A binder for this site on a PAS domain-containing protein from Nostocales has to cover exposed β-strands on which valines and aromatic rings lie beside polar and charged groups. It must bury the nonpolar surface without leaving those groups short of partners.

Target sequence: MNIILSKAQETNISQKKSLTRHHPSKYGVIVFDYQLQIDHINQQAQTMTGWELHEAKGKIFTEILKVVEQKTLLNLENTIISTIQERATLYFHNGILLMAKNGNMISIASSTNSFKNNQNKLTGGVIVFWEAT

Starting minibinder: MKKRKKSIEEIQKIQDEFSEDYIKIVKKILGIDEDDDDFIDLSKMNPEQKKEKDKAFKELLDKYEDKLN

A model of the two together, with the target as the first chain:
């Protein structure tokens, strides 16, 4: 680590990253608890879904992250919930559409990691999702 | 111009690291030993602990959002 660059450049880099947060991250992030209720979402998740954090907090995450299979338009809520409760990880490479609050549809990919204790009980999870193309 | 998209393995590795840090934070706030395999129940948090959790989660999410980009 360059001693001359350490503190001042870390501060400048942090400010620069903070300023570029007006340009959202590529990745939406949702954190949910053991009841599948939203604990937190980042700015990109708010932008993509159309839900603000204060509106989303406490809701079941599938109320905000409404996804359908692109080819069939089948709602994937039950599949997602079942998989989270049975598995630690769920991945959709592509082929799903996010239905935003305003009715816009966005082609996305997503990865979900659920947190489970040694007794295989769900303690929470994190969802990362991003535009597929 | 957009940068290279991360592979699913890279994203899942970042999620695993987030999960580990999340669990450590929750255990610390609830007073559970890091080596303990006890069930973690967030509903046991009092309002002061919830505020501490929210602050720590914001910092954690910022860190991992940076890694995702």
């Amino acid at each position: 680590m360059n001693i001359i660059l350490s503190k001042a450049q870390e501060t400048n880099i942090s400010q620069k990253k903070s300023l570029t947060r007006h340009h959202p991250s590529k990745y939406g992030v949702i954190v949910f608890d053991y009841q599948l209720q939203i604990d937190h979402i980042n700015q990109q998740a708010q932008t993509m879904t159309g839900w603000e954090l204060h509106e989303a907090k406490g809701k079941i995450f599938t109320e905000i992250l409404k996804v359908v299979e692109q080819k069939t338009l089948l709602n994937l809520e039950n599949t997602i919930i079942s998989t989270i409760q049975e598995r630690a990880t769920l991945y959709f490479h592509n082929g799903i559409l996010l239905m935003a609050k305003n009715g816009n549809m966005i082609s996305i990919a997503s990865s979900t990691n659920s947190f489970k204790n040694n007794q295989n009980k769900l303690t929470g999870g994190v969802i990362v999702f991003w535009e597929a193309t | 111009m957009k940068k290279r998209k991360k592979s699913i393995e890279e994203i899942q590795k970042i999620q695993d690291e987030f999960s580990e840090d999340y669990i450590k934070i929750v255990k610390k706030i609830l007073g559970i030993d890091e080596d303990d395999d006890d069930f973690i129940d967030l509903s046991k948090m009092n309002p002061e602990q919830k505020k501490e959790k929210d602050k720590a989660f914001k910092e954690l999410l910022d860190k991992y959002e940076d890694k995702l980009n």

All structures were computed, and every effect on binding was judged from a prediction model's assessment of the interface rather than measured.

The 69-residue binder laid two helices across the strands. In helix 1, I11, F18 and Y22 covered nonpolar target side chains, while Q15 hydrogen-bonded to the backbone of target S111 and V126. In helix 2, K53 and D54 formed salt bridges with target D39 and K57, respectively. Each binder mutant was made from, and compared with, the best design so far, the incumbent.

L68P, at the end of helix 2, was predicted to destabilize the complex severely. The leucine had rested against target Y27 and V128, and the mutant could not be placed reliably. Proline probably both removed that packing and disturbed the helix.

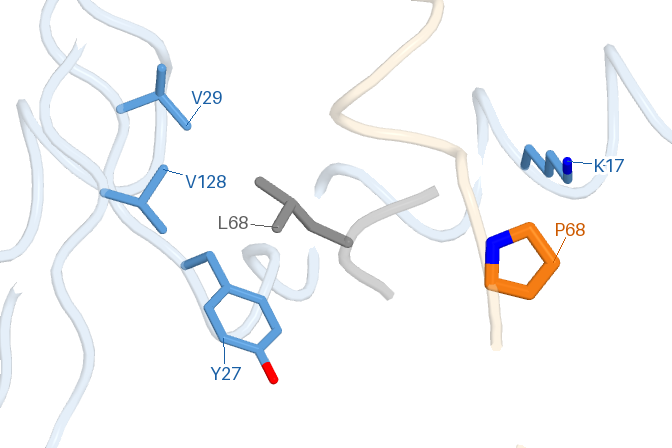
L68P overlaid on the earlier pose near target Y27, V29 and V128, with the old side chain gray, the new one orange and target residues blue. Dashes in these pictures mark polar contacts in a single prediction; a bond that most other predictions lack is treated as absent in the text.

L42E, in the loop between the helices, left computed binding about the same. Leucine had only grazed target D33, whereas glutamate lay against target Y34 and near the like charge of target D39. Added contacts, including two elsewhere, may have offset the repulsion.

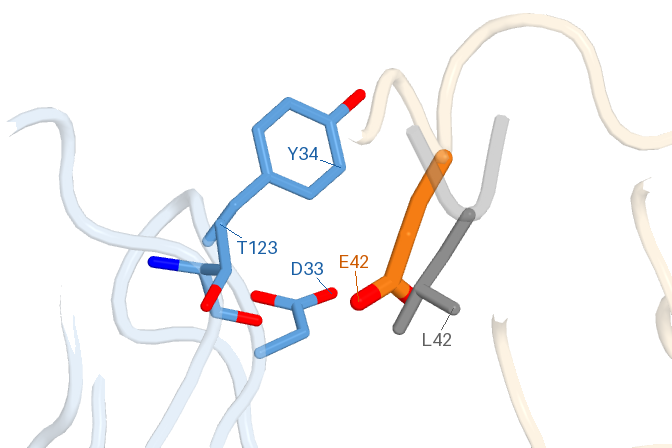
L42E with target D33, Y34 and T123.

L42W was also predicted to be neutral. The indole spread over target F32, D33, Y34 and D39, and binder F39 reached target Y34. Covering more surface from this loop evidently brought no advantage, and the starting design remained the incumbent.

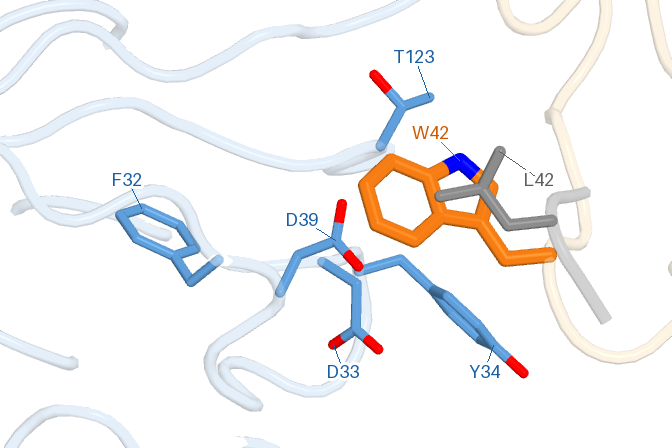
L42W with target F32, D33, Y34 and D39.

With I40A, in the same loop, computed binding held steady. Alanine gave up the isoleucine's packing against target T123, while binder K5 gained contact with target W130. The T123 contact appeared dispensable or easily compensated.

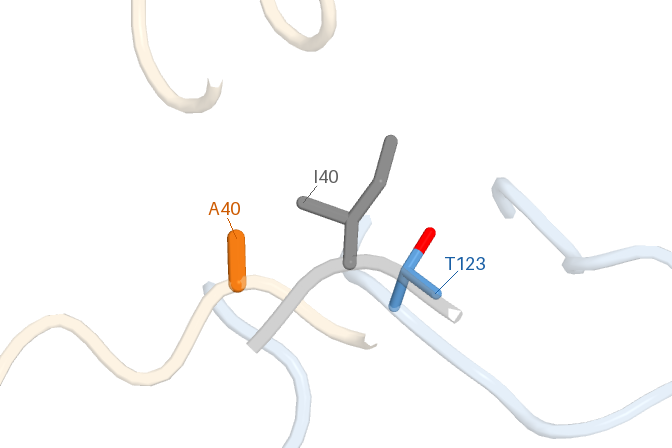
I40A beside target T123.

K2I, in the N-terminal tail, made no appreciable difference to predicted stability. Lysine had no persistent partner and isoleucine merely brushed target K26, so the new hydrophobic side chain probably remained largely exposed.

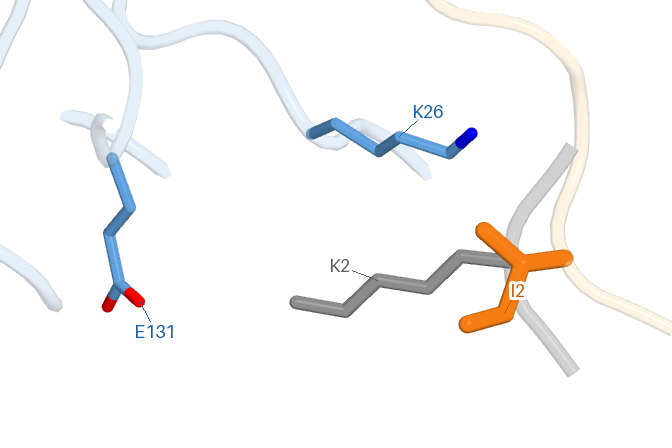
K2I with target K26 and E131.

L61V, in helix 2, was predicted to bind far more tightly and became the incumbent. Leucine had contacted target V29, H40 and N42, of which valine kept the first two. Elsewhere, binder K58 now met target H40, and binder I23 met target T123. The shorter side chain may have let the helices settle closer to the strands while preserving a nonpolar contact.

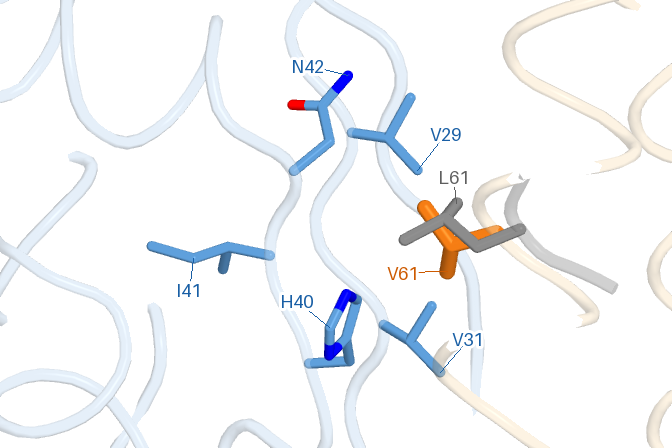
L61V with target V29, V31, H40 and N42.

On the V61 background, the loop mutation F39N left computed binding essentially unchanged. The ring had leaned on target K121, whereas asparagine found no lasting partner. Binder L42 and S43 gained contacts, and Q15 lost its hydrogen bond to the backbone of target V126, changes that may have balanced out.

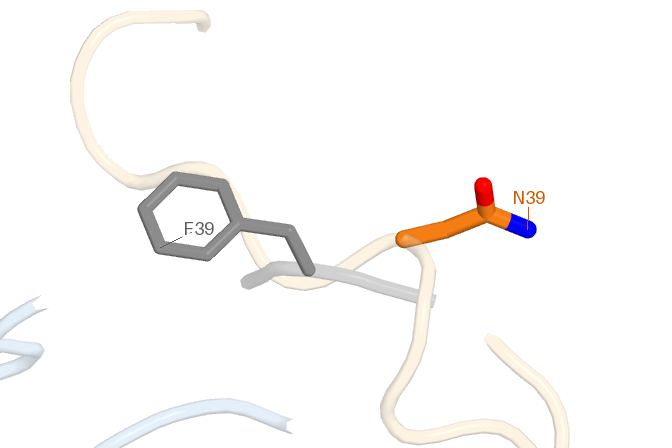
F39N, with the earlier binder overlaid on the new pose.

Computed binding went down with I8A, in helix 1. Isoleucine had packed against the ring of target Y91, but alanine only skimmed target H93. A methyl group was probably too short to cover the tyrosine, and a new hydrogen bond from binder N69 to the backbone of target P24 did not make up the loss.

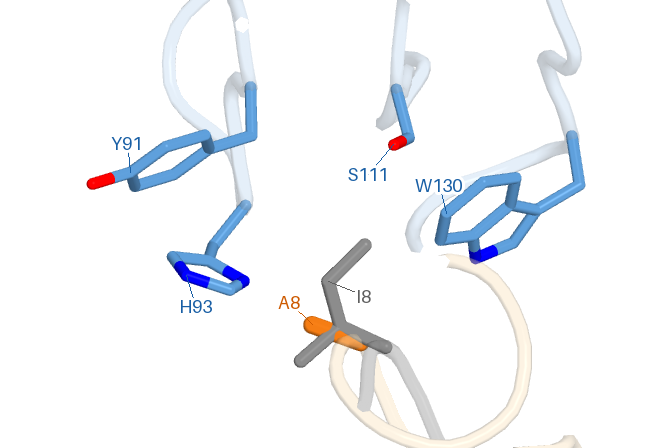
I8A with target Y91, H93 and W130.

F39Y was predicted neither to stabilize nor to destabilize the complex. Tyrosine lay against target K121 as phenylalanine had, and the backbone of binder D37 gained a hydrogen bond to target N118. Together with F39N, this suggested that the loop position depended little on its side chain.

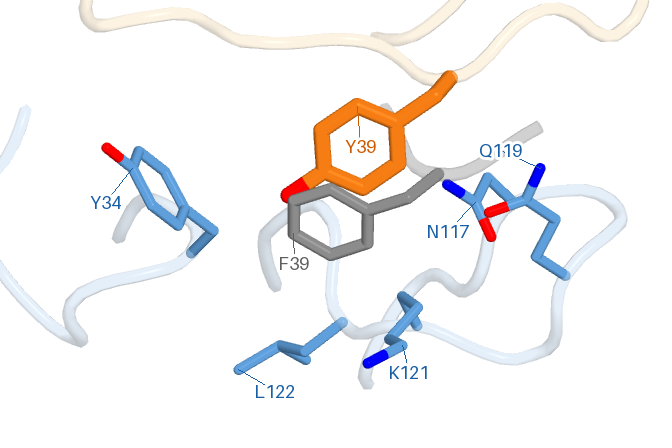
F39Y with target Y34, Q119 and K121.

The loop mutant D36Q was predicted to bind about as well as the incumbent. Neither residue held a steady contact with the target, so removing the charge presumably had little bearing on the interface.

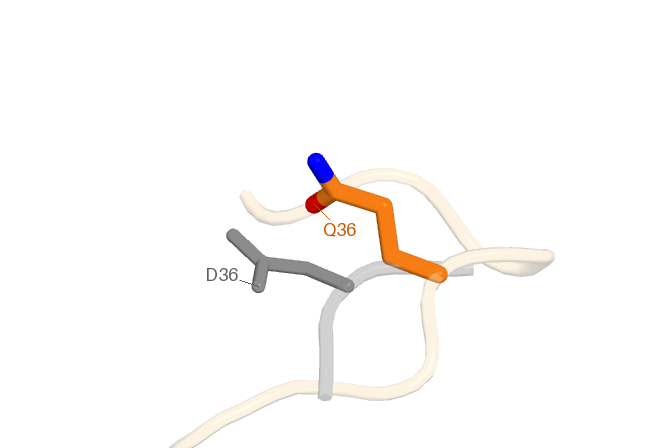
D36Q, with no target residue near enough to be drawn.

Q12E, in helix 1, was predicted to bind much more weakly. Glutamine had made glancing contact with target Y91 and S111. Glutamate added equally faint contacts with target T89 and N113, while binder I23 lost its packing against target T123. These changes hardly explained so large an effect, although a carboxylate partly shielded from water, with no positive partner among its contacts, could have been costly.

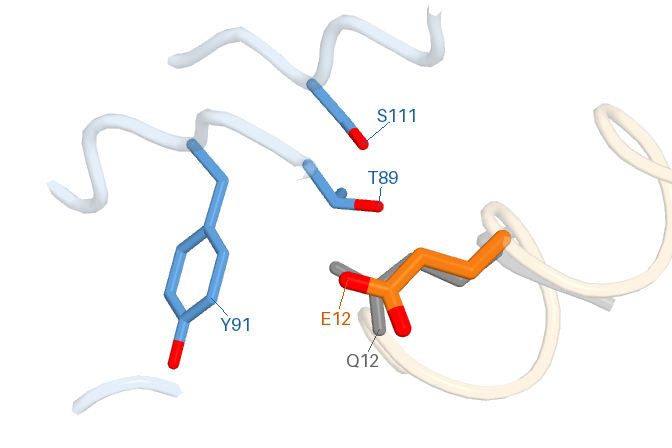
Q12E with target T89, Y91 and S111.

L68G sent computed binding sharply down. Glycine removed the side chain that had covered target Y27 and V128, and no dependable binding arrangement emerged. Because glycine and proline are both poor helix formers, the two mutants at this position could not separate lost packing from a frayed helix end.

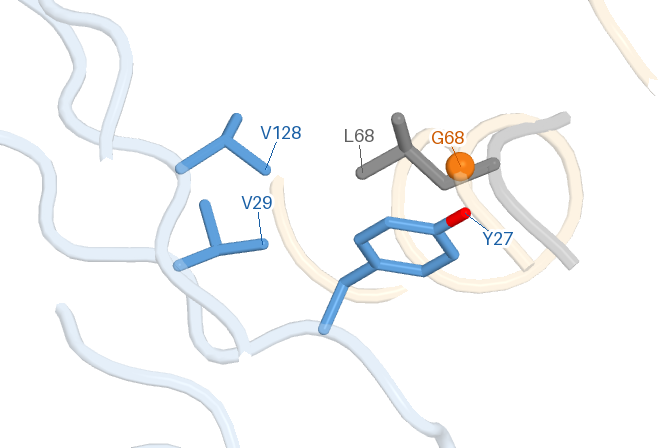
L68G overlaid on the earlier pose near target Y27, V29 and V128.

Y64M, in helix 2, was predicted to stabilize the complex and was carried forward with V61. Tyrosine had made no sustained target contact, whereas methionine reached target V126 and V128. Its flexible, nonpolar chain probably fitted against these valines in a way the rigid ring could not.

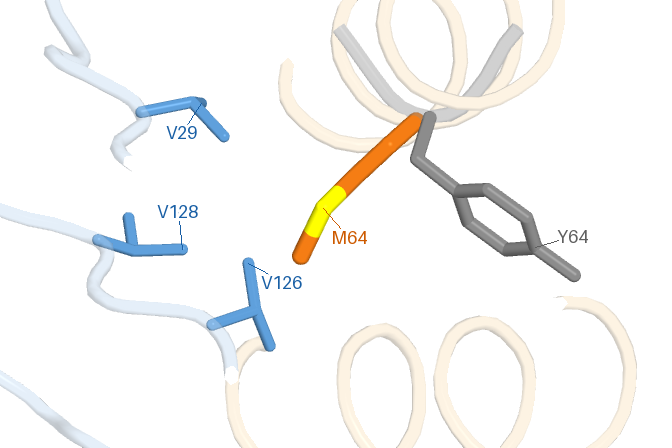
Y64M with target V29, V126 and V128.

Against this new incumbent, the C-terminal mutation N69D had no clear effect on computed binding. Aspartate kept both the hydrogen bond and the packing that asparagine had made with target S25, consistent with a serine hydroxyl accepting either partner.

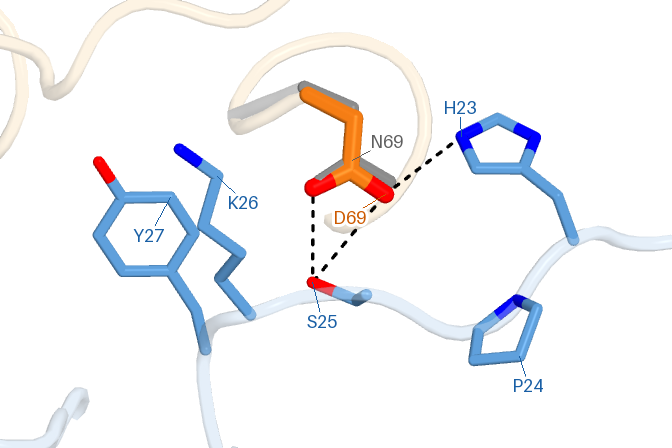
N69D with target P24, S25, K26 and Y27.

Predicted stability stayed level with Q12T. Threonine retained a light touch on target S111 and lost the one on target Y91. Tolerance of this smaller, neutral residue suggested that Q12E had suffered from its charge more than from the loss of glutamine.

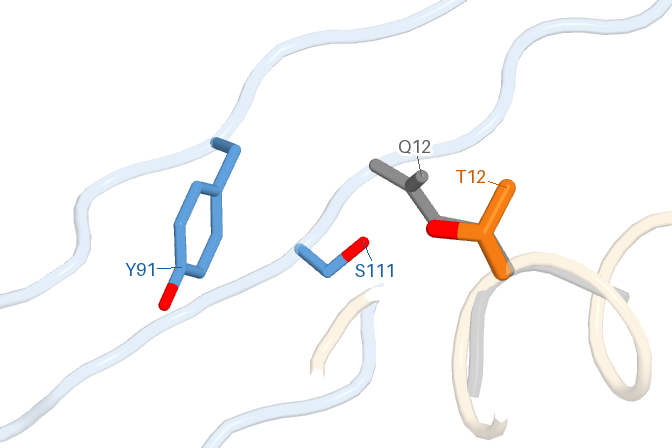
Q12T with target Y91 and S111.

I23L, in helix 1, left computed binding much as it was. In the incumbent, isoleucine only just reached target F115, while leucine settled against target T123. The two similarly hydrophobic isomers appeared interchangeable, and the mutation was not kept.

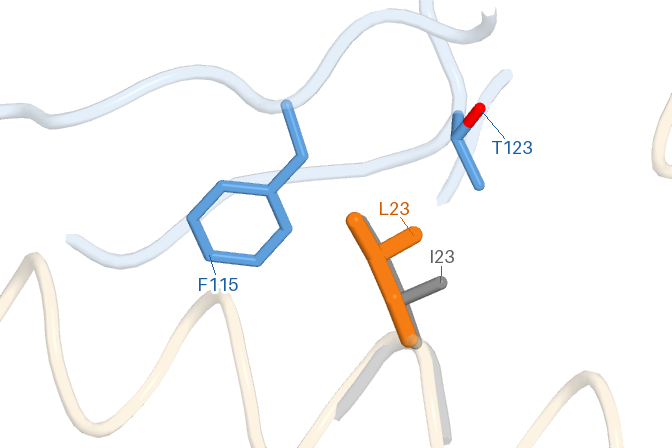
I23L with target F115 and T123.

The best design overall carried L61V and Y64M. Its interface was modelled with confidence, and it was predicted to bind far more tightly than the starting design.

Final sequence: MKKRKKSIEEIQKIQDEFSEDYIKIVKKILGIDEDDDDFIDLSKMNPEQKKEKDKAFKELVDKMEDKLN

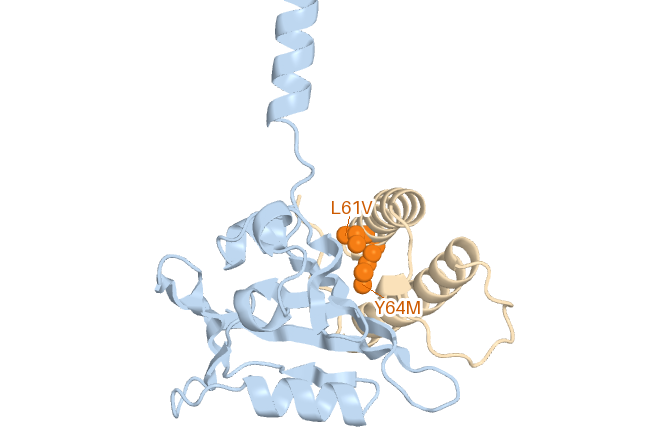
The final complex, with the target pale blue, the binder pale orange and the side chains changed by L61V and Y64M as orange spheres.

The predictions favored nonpolar side chains sized to fit the target's strands. On binder helix 2, this meant a compact valine at 61 against target V29 and H40, a flexible methionine at 64 against target V126 and V128, and leucine at 68 against target Y27 and V128. On helix 1, position 8 favored enough hydrophobic bulk to reach target Y91. Binder I11, F18, Y22 and F57 supplied further packing, Q15, D16 and E65 supplied hydrogen bonds, and K53 and D54 supplied salt bridges, although none of these was tested by mutation. The changes tried in the connecting loop and at the termini made little difference. The predictions argued against proline or glycine at binder position 68, alanine at 8 and glutamate at 12, where a neutral polar residue was preferred.